Client: The target is the YjbR protein from Actinomycetes: MATWEEVVALGAELPETEESTWYRTPALKVAGKGFARLRTEAEGGLVLFCGLDEKAALLAAGDPAFFTTPHYDGHGSILVDLDRVDGQQLRELLTESWRRKAPRRLVS

The starting nanobody, numbered sequentially, is: QVQLQESGGGLVQAGGSLRLSCAASGSDVSDGSMGWYRQAPGKQREFVAISFTRLTVAAGSVKGRFTISRDNAKNTVYLQMNSLEPEDTAVYYCNVDIGGQKYWGQGTQVTVSA

A model of the two together, with the target as the first chain:
């Protein structure tokens, strides 16, 4: 179980990360590029970027913390239920999403 | 051109532990995914765990009991299996995916007795 405040705290450990908004919802950005977005309460879920192979594995694992919708099918993003996700796994996924959007100088 | 050799299987009592190894030869696999699948008699092969370059994923049925890790210097992936149960009995297969090319090992038998 996690909260948006915990997501922000984890993000603060990552270089050049700032809390912002994206589609009028809470977000994290690295060097101006969004890498995490909390959807509205009605929609639910935290949007994170990942590879398509990684998304497929997360969905196949049978953990209800990870889901997708028709809108996100075929996209390199996974939806995360913060009420169900393991804290260590959230850290790993958030870091990977950051890495995918961070300038190469920060990840090489 | 990649060849995979699994090892570490065997017979173990319920509650016990085993560590599986899969050594890859023929090419550097550091940029690929490496993982484990298993197949019990009469069942379909099922996903166990996979290590991408910076992310690991484990099936819900083994999460918390099995840990996947890799040593890129040795071209090897490991599966640490703790708290084994009879339901974990299966042939365990190593899988490597490099650049869209999938490679499979011949499998190693794990048998968990009550």
């Amino acid at each position: 179980m996690a909260t948006w405040e915990e997501v922000v705290a984890l993000g603060a450990e990552l270089p050049e990360t700032e809390e912002s908004t994206w589609y009028r919802t809470p977000a994290l950005k690295v060097a101006g590029k969004g890498f995490a977005r909390l959807r509205t309460e009605a929609e639910g879920g935290l949007v994170l970027f990942c590879g398509l192979d990684e998304k497929a594995a997360l969905l196949a694992a049978g953990d209800p913390a990870f889901f997708t919708t028709p809108h996100y099918d075929g996209h390199g993003s996974i939806l995360v239920d913060l009420d169900r996700v393991d804290g260590q796994q959230l850290r790993e996924l958030l870091t990977e999403s950051w890495r995918r959007k961070a300038p190469r100088r920060l990840v090489s | 051109q990649v060849q995979l050799q699994e090892s570490g299987g065997g017979l173990v009592q319920a509650g016990g532990s085993l560590r599986l190894s899969c050594a890859a030869s023929g090419s550097d696999v550091s940029d690929g995914s490496m993982g484990w699948y298993r197949q019990a008699p009469g069942k379909q092969r099922e996903f166990v765990a996979i290590s991408f370059t910076r992310l690991t994923v484990a099936a819900g049925s083994v999460k918390g009991r099995f840990t996947i890790s890799r040593d890129n210097a040795k071209n090897t992936v490991y599966l640490q299996m703790n708290s084994l149960e009879p339901e974990d009995t299966a042939v365990y297969y190593c899988n490597v995916d490099i650049g869209g090319q999938k490679y499979w090992g011949q499998g190693t038998q794990v048998t968990v007795s009550a």

Consultant: All structures and effects described here are computed predictions and may not reflect real binding.

Client: Explain what changing the binder's Gly32 to Asp, Thr53 to Gly and Leu55 to Met does to binding.

Consultant: Predicted binding is about unchanged, so the starting design stays as our template. In CDR2, Met55 keeps leucine's contact with target Leu93 but trades Glu54 for Glu92, while Gly53 grazes target Glu96. Asp32 makes no lasting contact. The binder shifts, gaining some contacts and losing others.

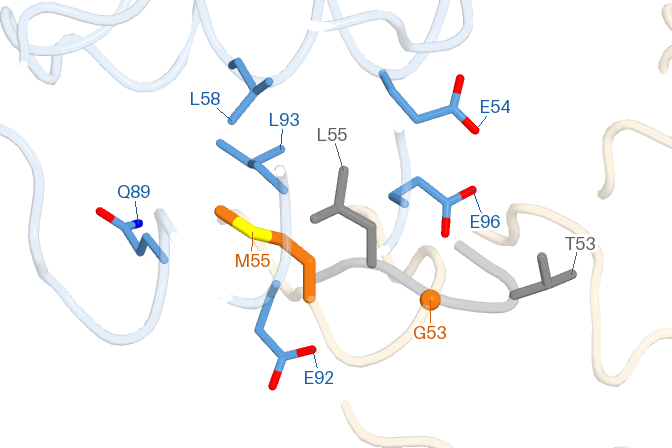
Leu55 to Met and Thr53 to Gly near target Glu92, Leu93 and Glu96, with old side chains gray, new ones orange and target residues blue. Each close-up shows one of several predicted models, with close polar atoms joined by dashes; the text follows the consensus of the predictions, so the two can differ.

Client: Is the candidate with Phe52 to Asn and Arg54 to Pro a weaker or stronger partner?

Consultant: Much weaker, the model suggests, with no reliable placement. Phe52 lies against target Asp53, Glu54 and Ala57, and Arg54 against target Arg99 despite their like charges. Asparagine offers less packing surface and proline constrains the loop, so either could be responsible.

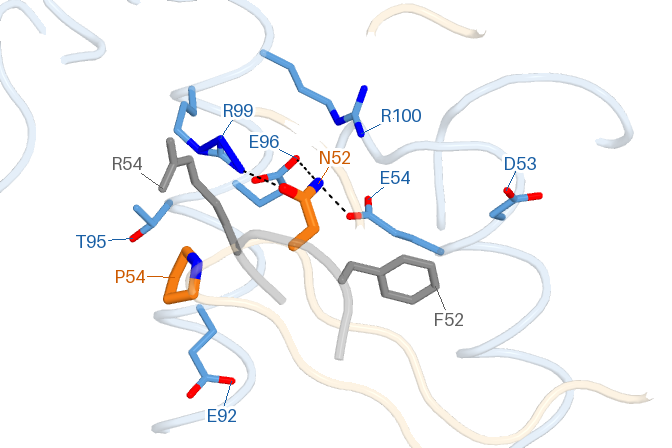
Phe52 to Asn and Arg54 to Pro near target Asp53, Glu54 and Arg99.

Client: How does Phe52 to Leu, Arg54 to Asp and Thr56 to Ser compare with the template?

Consultant: Its predicted affinity falls far short, and its position is uncertain. Aspartate might seem to suit target Arg99, but the surrounding surface is acidic. The aromatic ring also goes, and Thr56, which brushes target Glu92, shrinks, so the cause is unresolved.

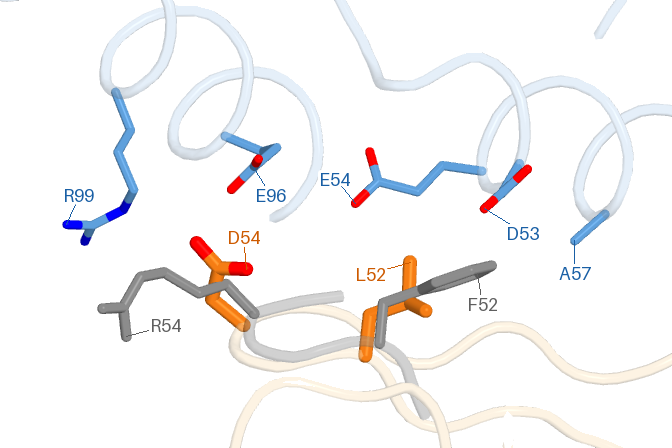
Phe52 to Leu and Arg54 to Asp, overlaid on the template's pose near target Glu54 and Arg99.

Client: Hypothetically, would Arg54 to Gly alone make binding worse or better?

Consultant: Far worse, by prediction, with no convincing docking. Removing the like charge beside target Arg99 also removes the packing there. Glycine may leave this loop too bare or too flexible.

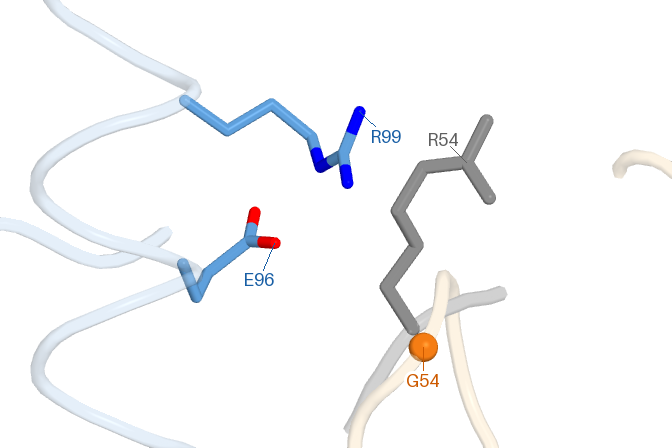
Arg54 to Gly, overlaid on the template's pose near target Glu96 and Arg99.

Client: Explain the effect of Phe52 to Trp, Leu55 to Phe and Ala59 to Ile.

Consultant: They impair predicted binding and leave the placement unclear. Leu55 nestles against target Glu54 and Leu93, while Ala59 skims target Ala61. All three replacements are bulkier, so crowding is plausible.

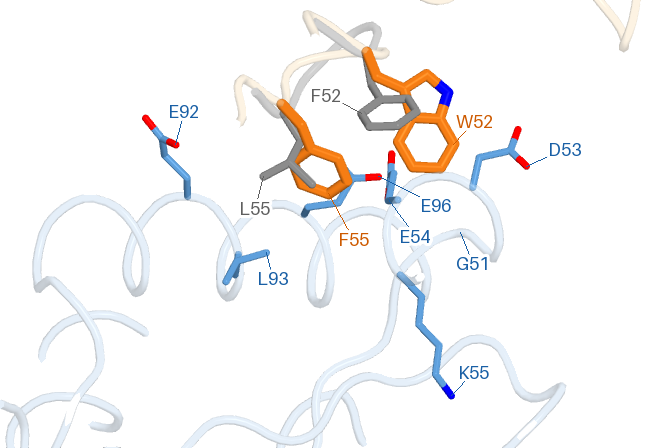
Leu55 to Phe and Phe52 to Trp, overlaid on the template's pose near target Asp53, Glu54 and Leu93.

Client: Do Phe52 to Leu, Leu55 to Val and Thr56 to Ile make a weaker or stronger partner?

Consultant: A far weaker one in the model, lacking a dependable pose. Smaller side chains at 52 and 55 may no longer reach target Ala57 and Leu93, though Ile56 could also contribute.

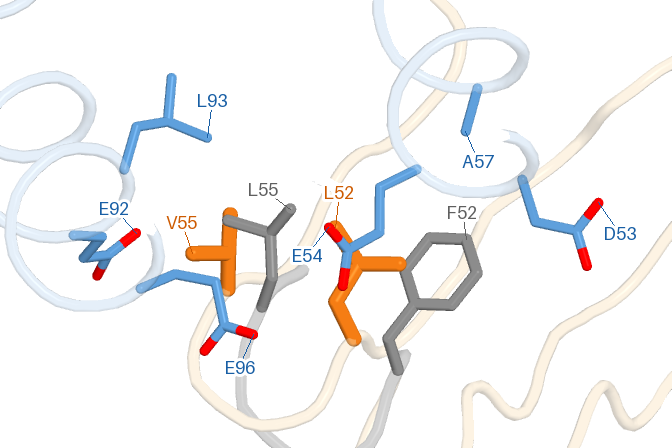
Leu55 to Val and Phe52 to Leu near target Glu54, Ala57 and Leu93.

Client: How does Thr53 to Gly, Leu55 to Met and Asp97 to Asn compare?

Consultant: It outperforms the template in predicted affinity and replaces it. The binder shifts: flexible Met55 spreads across target Gln89, Glu92 and Leu93, Ser33 hydrogen-bonds to target Glu54, and framework Phe47 moves from target Ala61 to Ala57. In CDR3, Asn97 just reaches target Asp53, which aspartate would repel. The first candidate shares the other two substitutions, hinting that Asn97 matters, but it also carries Asp32.

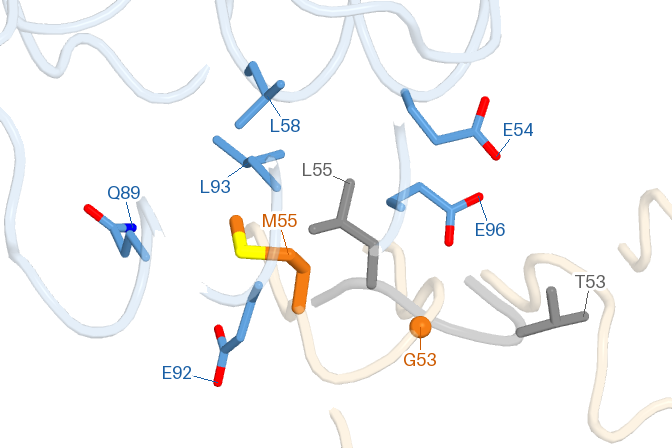
Leu55 to Met and Thr53 to Gly near target Gln89, Glu92, Leu93 and Glu96.

Client: Would Gly32 to Asp now make binding worse or better?

Consultant: Neither, by prediction, so Gly32 stays. This CDR1 position holds no stable contact either way, although binder Ile50 gains packing against target Glu54.

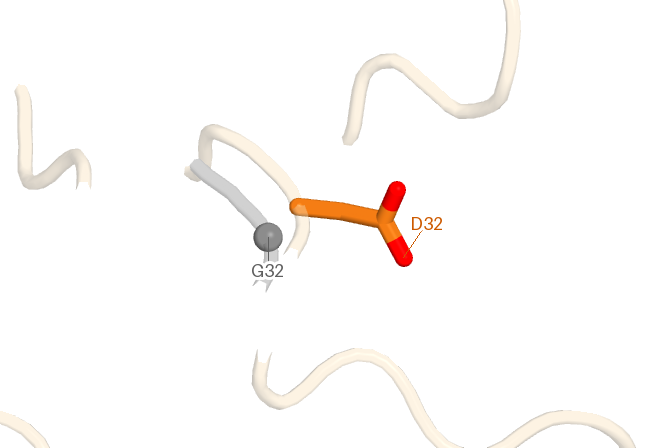
Gly32 to Asp, with no target residue near enough to draw.

Client: Explain what Asp31 to Gly does.

Consultant: It leaves computed binding essentially unchanged and is not kept. Asp31 only grazes target Arg99 and Ser108, and glycine still brushes Arg99, so the acid seems dispensable.

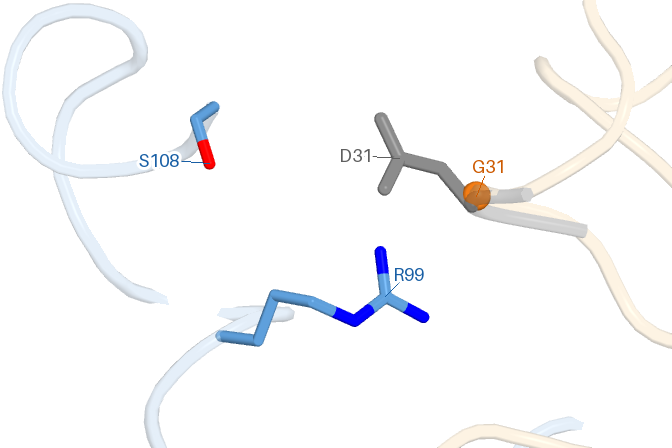
Asp31 to Gly near target Arg99 and Ser108.

Client: Is the candidate with Ser33 to Leu and Met55 to Leu weaker or stronger?

Consultant: Much weaker, the prediction indicates, with no trustworthy pose. Leu33 cannot make serine's hydrogen bond to target Glu54. Leu55 works in the starting design, which points toward position 33, though the shifted binder may need methionine's reach.

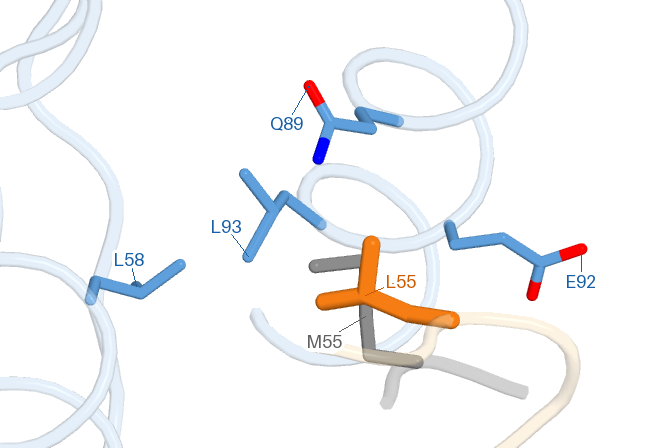
Met55 to Leu near target Gln89, Glu92 and Leu93.

Client: How does Arg54 to Leu with Ala58 to Tyr compare?

Consultant: It exceeds the template in modelled affinity and takes its place. Leu54 rests on target Glu92 as arginine does, so packing there apparently needs no positive charge. Tyr58, like alanine, only skims target Ala61. Ile50 gains contact with target Glu54, and Met55 with target Leu58. Neither substitution can be credited alone.

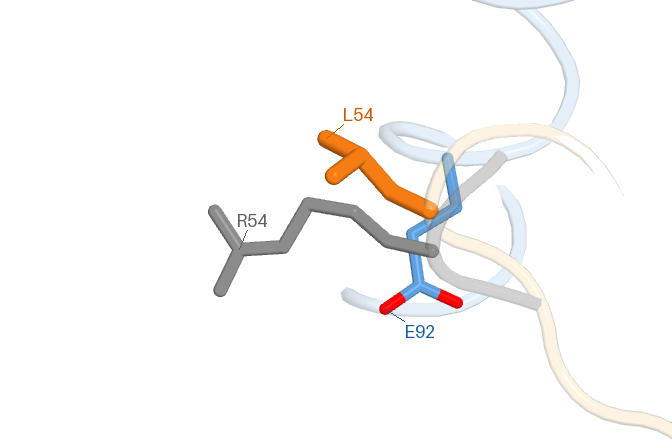
Arg54 to Leu beside target Glu92.

Client: Would Asp31 to Gly, Leu54 to Arg and Val57 to Ala be worse or better?

Consultant: Far worse in the prediction, with no settled placement. Gly31 and Arg54 are each tolerated earlier, so suspicion falls on Ala57, which may be too short to replace valine's hydrophobic contact with target Leu58.

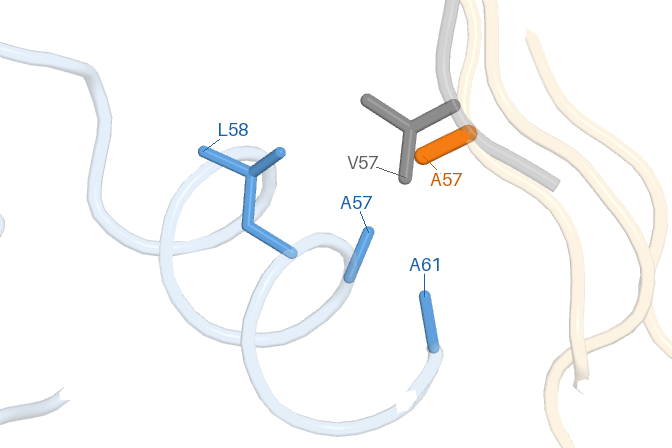
Val57 to Ala near target Ala57, Leu58 and Ala61.

Client: Explain what Phe52 to Tyr does.

Consultant: It severely impairs predicted binding, and no reliable pose remains. The template's Phe52 now sits among target Glu54, Leu93 and Glu96. Tyrosine adds only a hydroxyl, suggesting a snug site with no room for a polar tip.

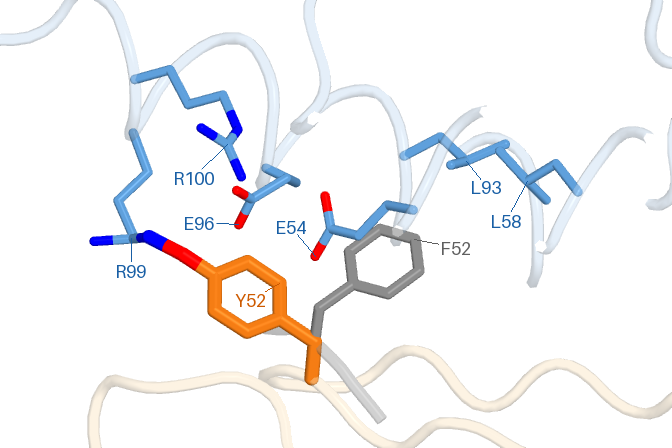
Phe52 to Tyr near target Glu54, Leu93 and Glu96.

Client: Do Phe52 to Leu, Gly53 to Ala and Asn95 to Ile make a weaker or stronger partner?

Consultant: Far weaker, as modelled. The binder shifts, and Leu52 meets target Asp53 and Glu54 but misses Leu93 and Glu96. Positions 53 and 95 lose their faint contacts, and Ser33 and Ile50 let go of target Glu54. The ring may be what seats this loop, though the other substitutions could contribute.

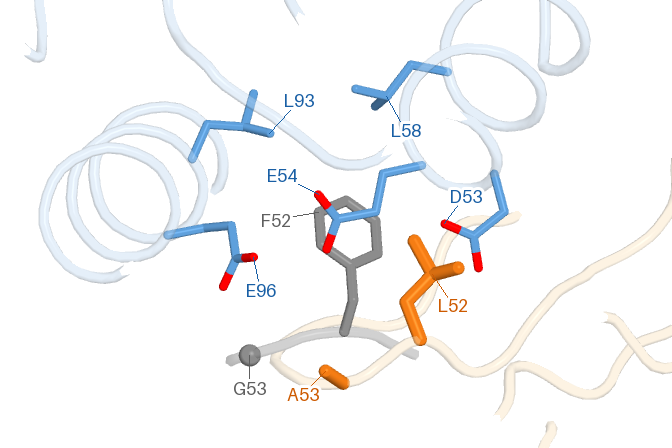
Phe52 to Leu and Gly53 to Ala near target Asp53, Glu54, Leu93 and Glu96.

Client: How does Ile50 to Val with Phe52 to Pro compare?

Consultant: Its expected affinity is far below the template's, and its docking is uncertain. Valine shortens a side chain lying on target Glu54 and Ala57, while proline removes the ring and restricts the backbone. Both probably cost packing.

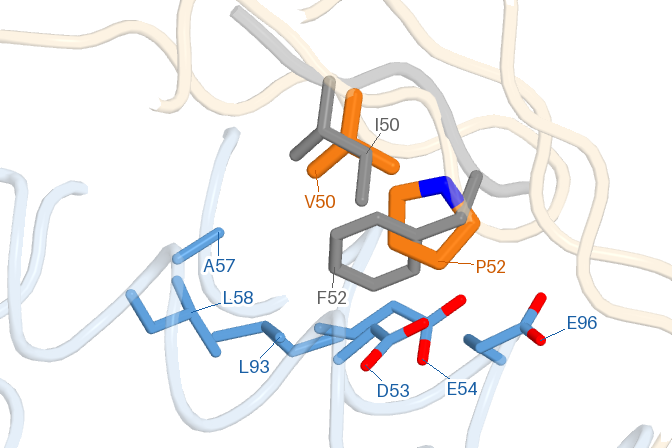
Phe52 to Pro and Ile50 to Val near target Glu54, Ala57 and Leu93.

Client: Would Ser33 to Tyr, Asn97 to Phe and Lys102 to Asn be worse or better?

Consultant: Much worse, computationally, with no credible placement. In the template, Ser33 hydrogen-bonds to target Glu54, while Asn97 hydrogen-bonds to target Asp53 and Lys102 forms a salt bridge with it. Bulky rings probably suit these acids poorly, but all three interactions change together.

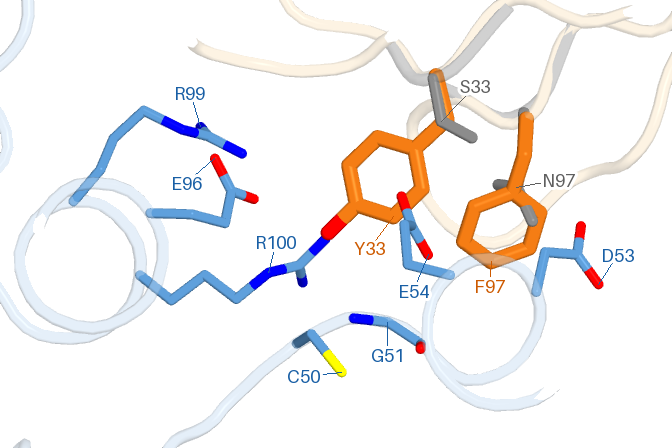
Ser33 to Tyr and Asn97 to Phe, overlaid on the template's pose near target Asp53 and Glu54.

Client: Explain what Lys102 to Ser does alone.

Consultant: It enhances predicted binding and is kept, even though the salt bridge disappears and Ser102 makes no lasting contact. Ser33 switches its hydrogen bond from target Glu54 to Asp53, Asn97 packs against Asp53, and Met55 leaves target Leu58. Removing lysine may let the smaller polar residues engage Asp53 better.

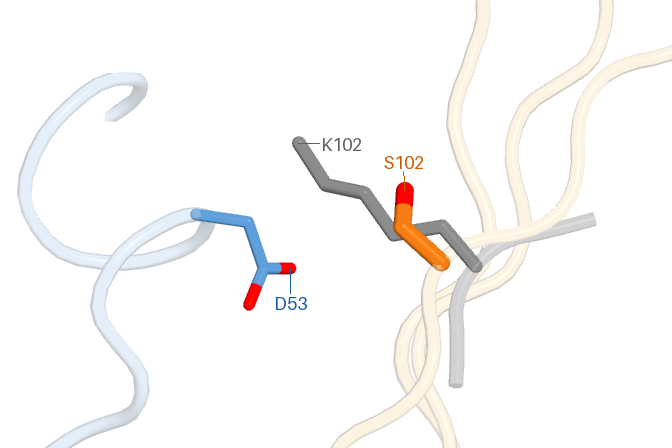
Lys102 to Ser near target Asp53.

Client: Which design is best overall, and what does this target want?

Consultant: That last candidate, predicted to bind far better than the start, with a confidently modelled interface. It carries Thr53 to Gly, Arg54 to Leu, Leu55 to Met, Ala58 to Tyr, Asp97 to Asn and Lys102 to Ser.

Its sequence is: QVQLQESGGGLVQAGGSLRLSCAASGSDVSDGSMGWYRQAPGKQREFVAISFGLMTVYAGSVKGRFTISRDNAKNTVYLQMNSLEPEDTAVYYCNVNIGGQSYWGQGTQVTVSA

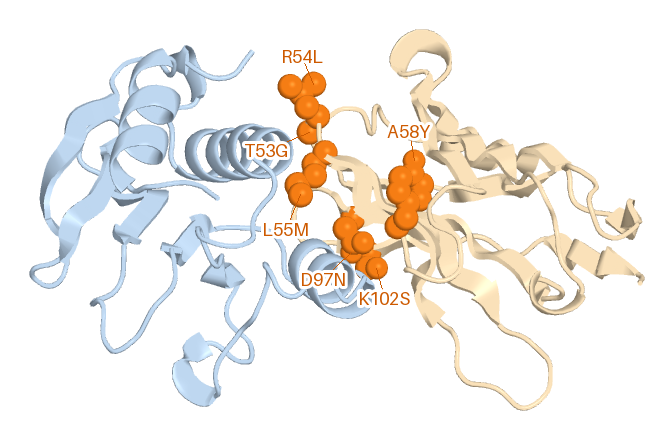
The final complex, with the target pale blue, the binder pale orange and side chains differing from the start as orange spheres.

The predictions favor hydrophobic side chains against the target's helices, even where those are acidic. Binder Phe52 meets target Glu54, Leu93 and Glu96, and every candidate replacing it fares worse. Around it, Ile50 covers target Glu54 and Ala57, Leu54 covers Glu92, Met55 covers Gln89 and Leu93, Val57 covers Leu58, and Phe47 covers Ala57 and Ala60. For target Asp53, they favor small, neutral hydrogen-bonding partners, binder Ser33 and Asn97, without a lysine at 102.

They argue most directly against Tyr52 and Gly54 in the binder. From combined substitutions, and so less certainly, they also discourage bulky residues at 33 and 97 and shorter ones at 50 and 57.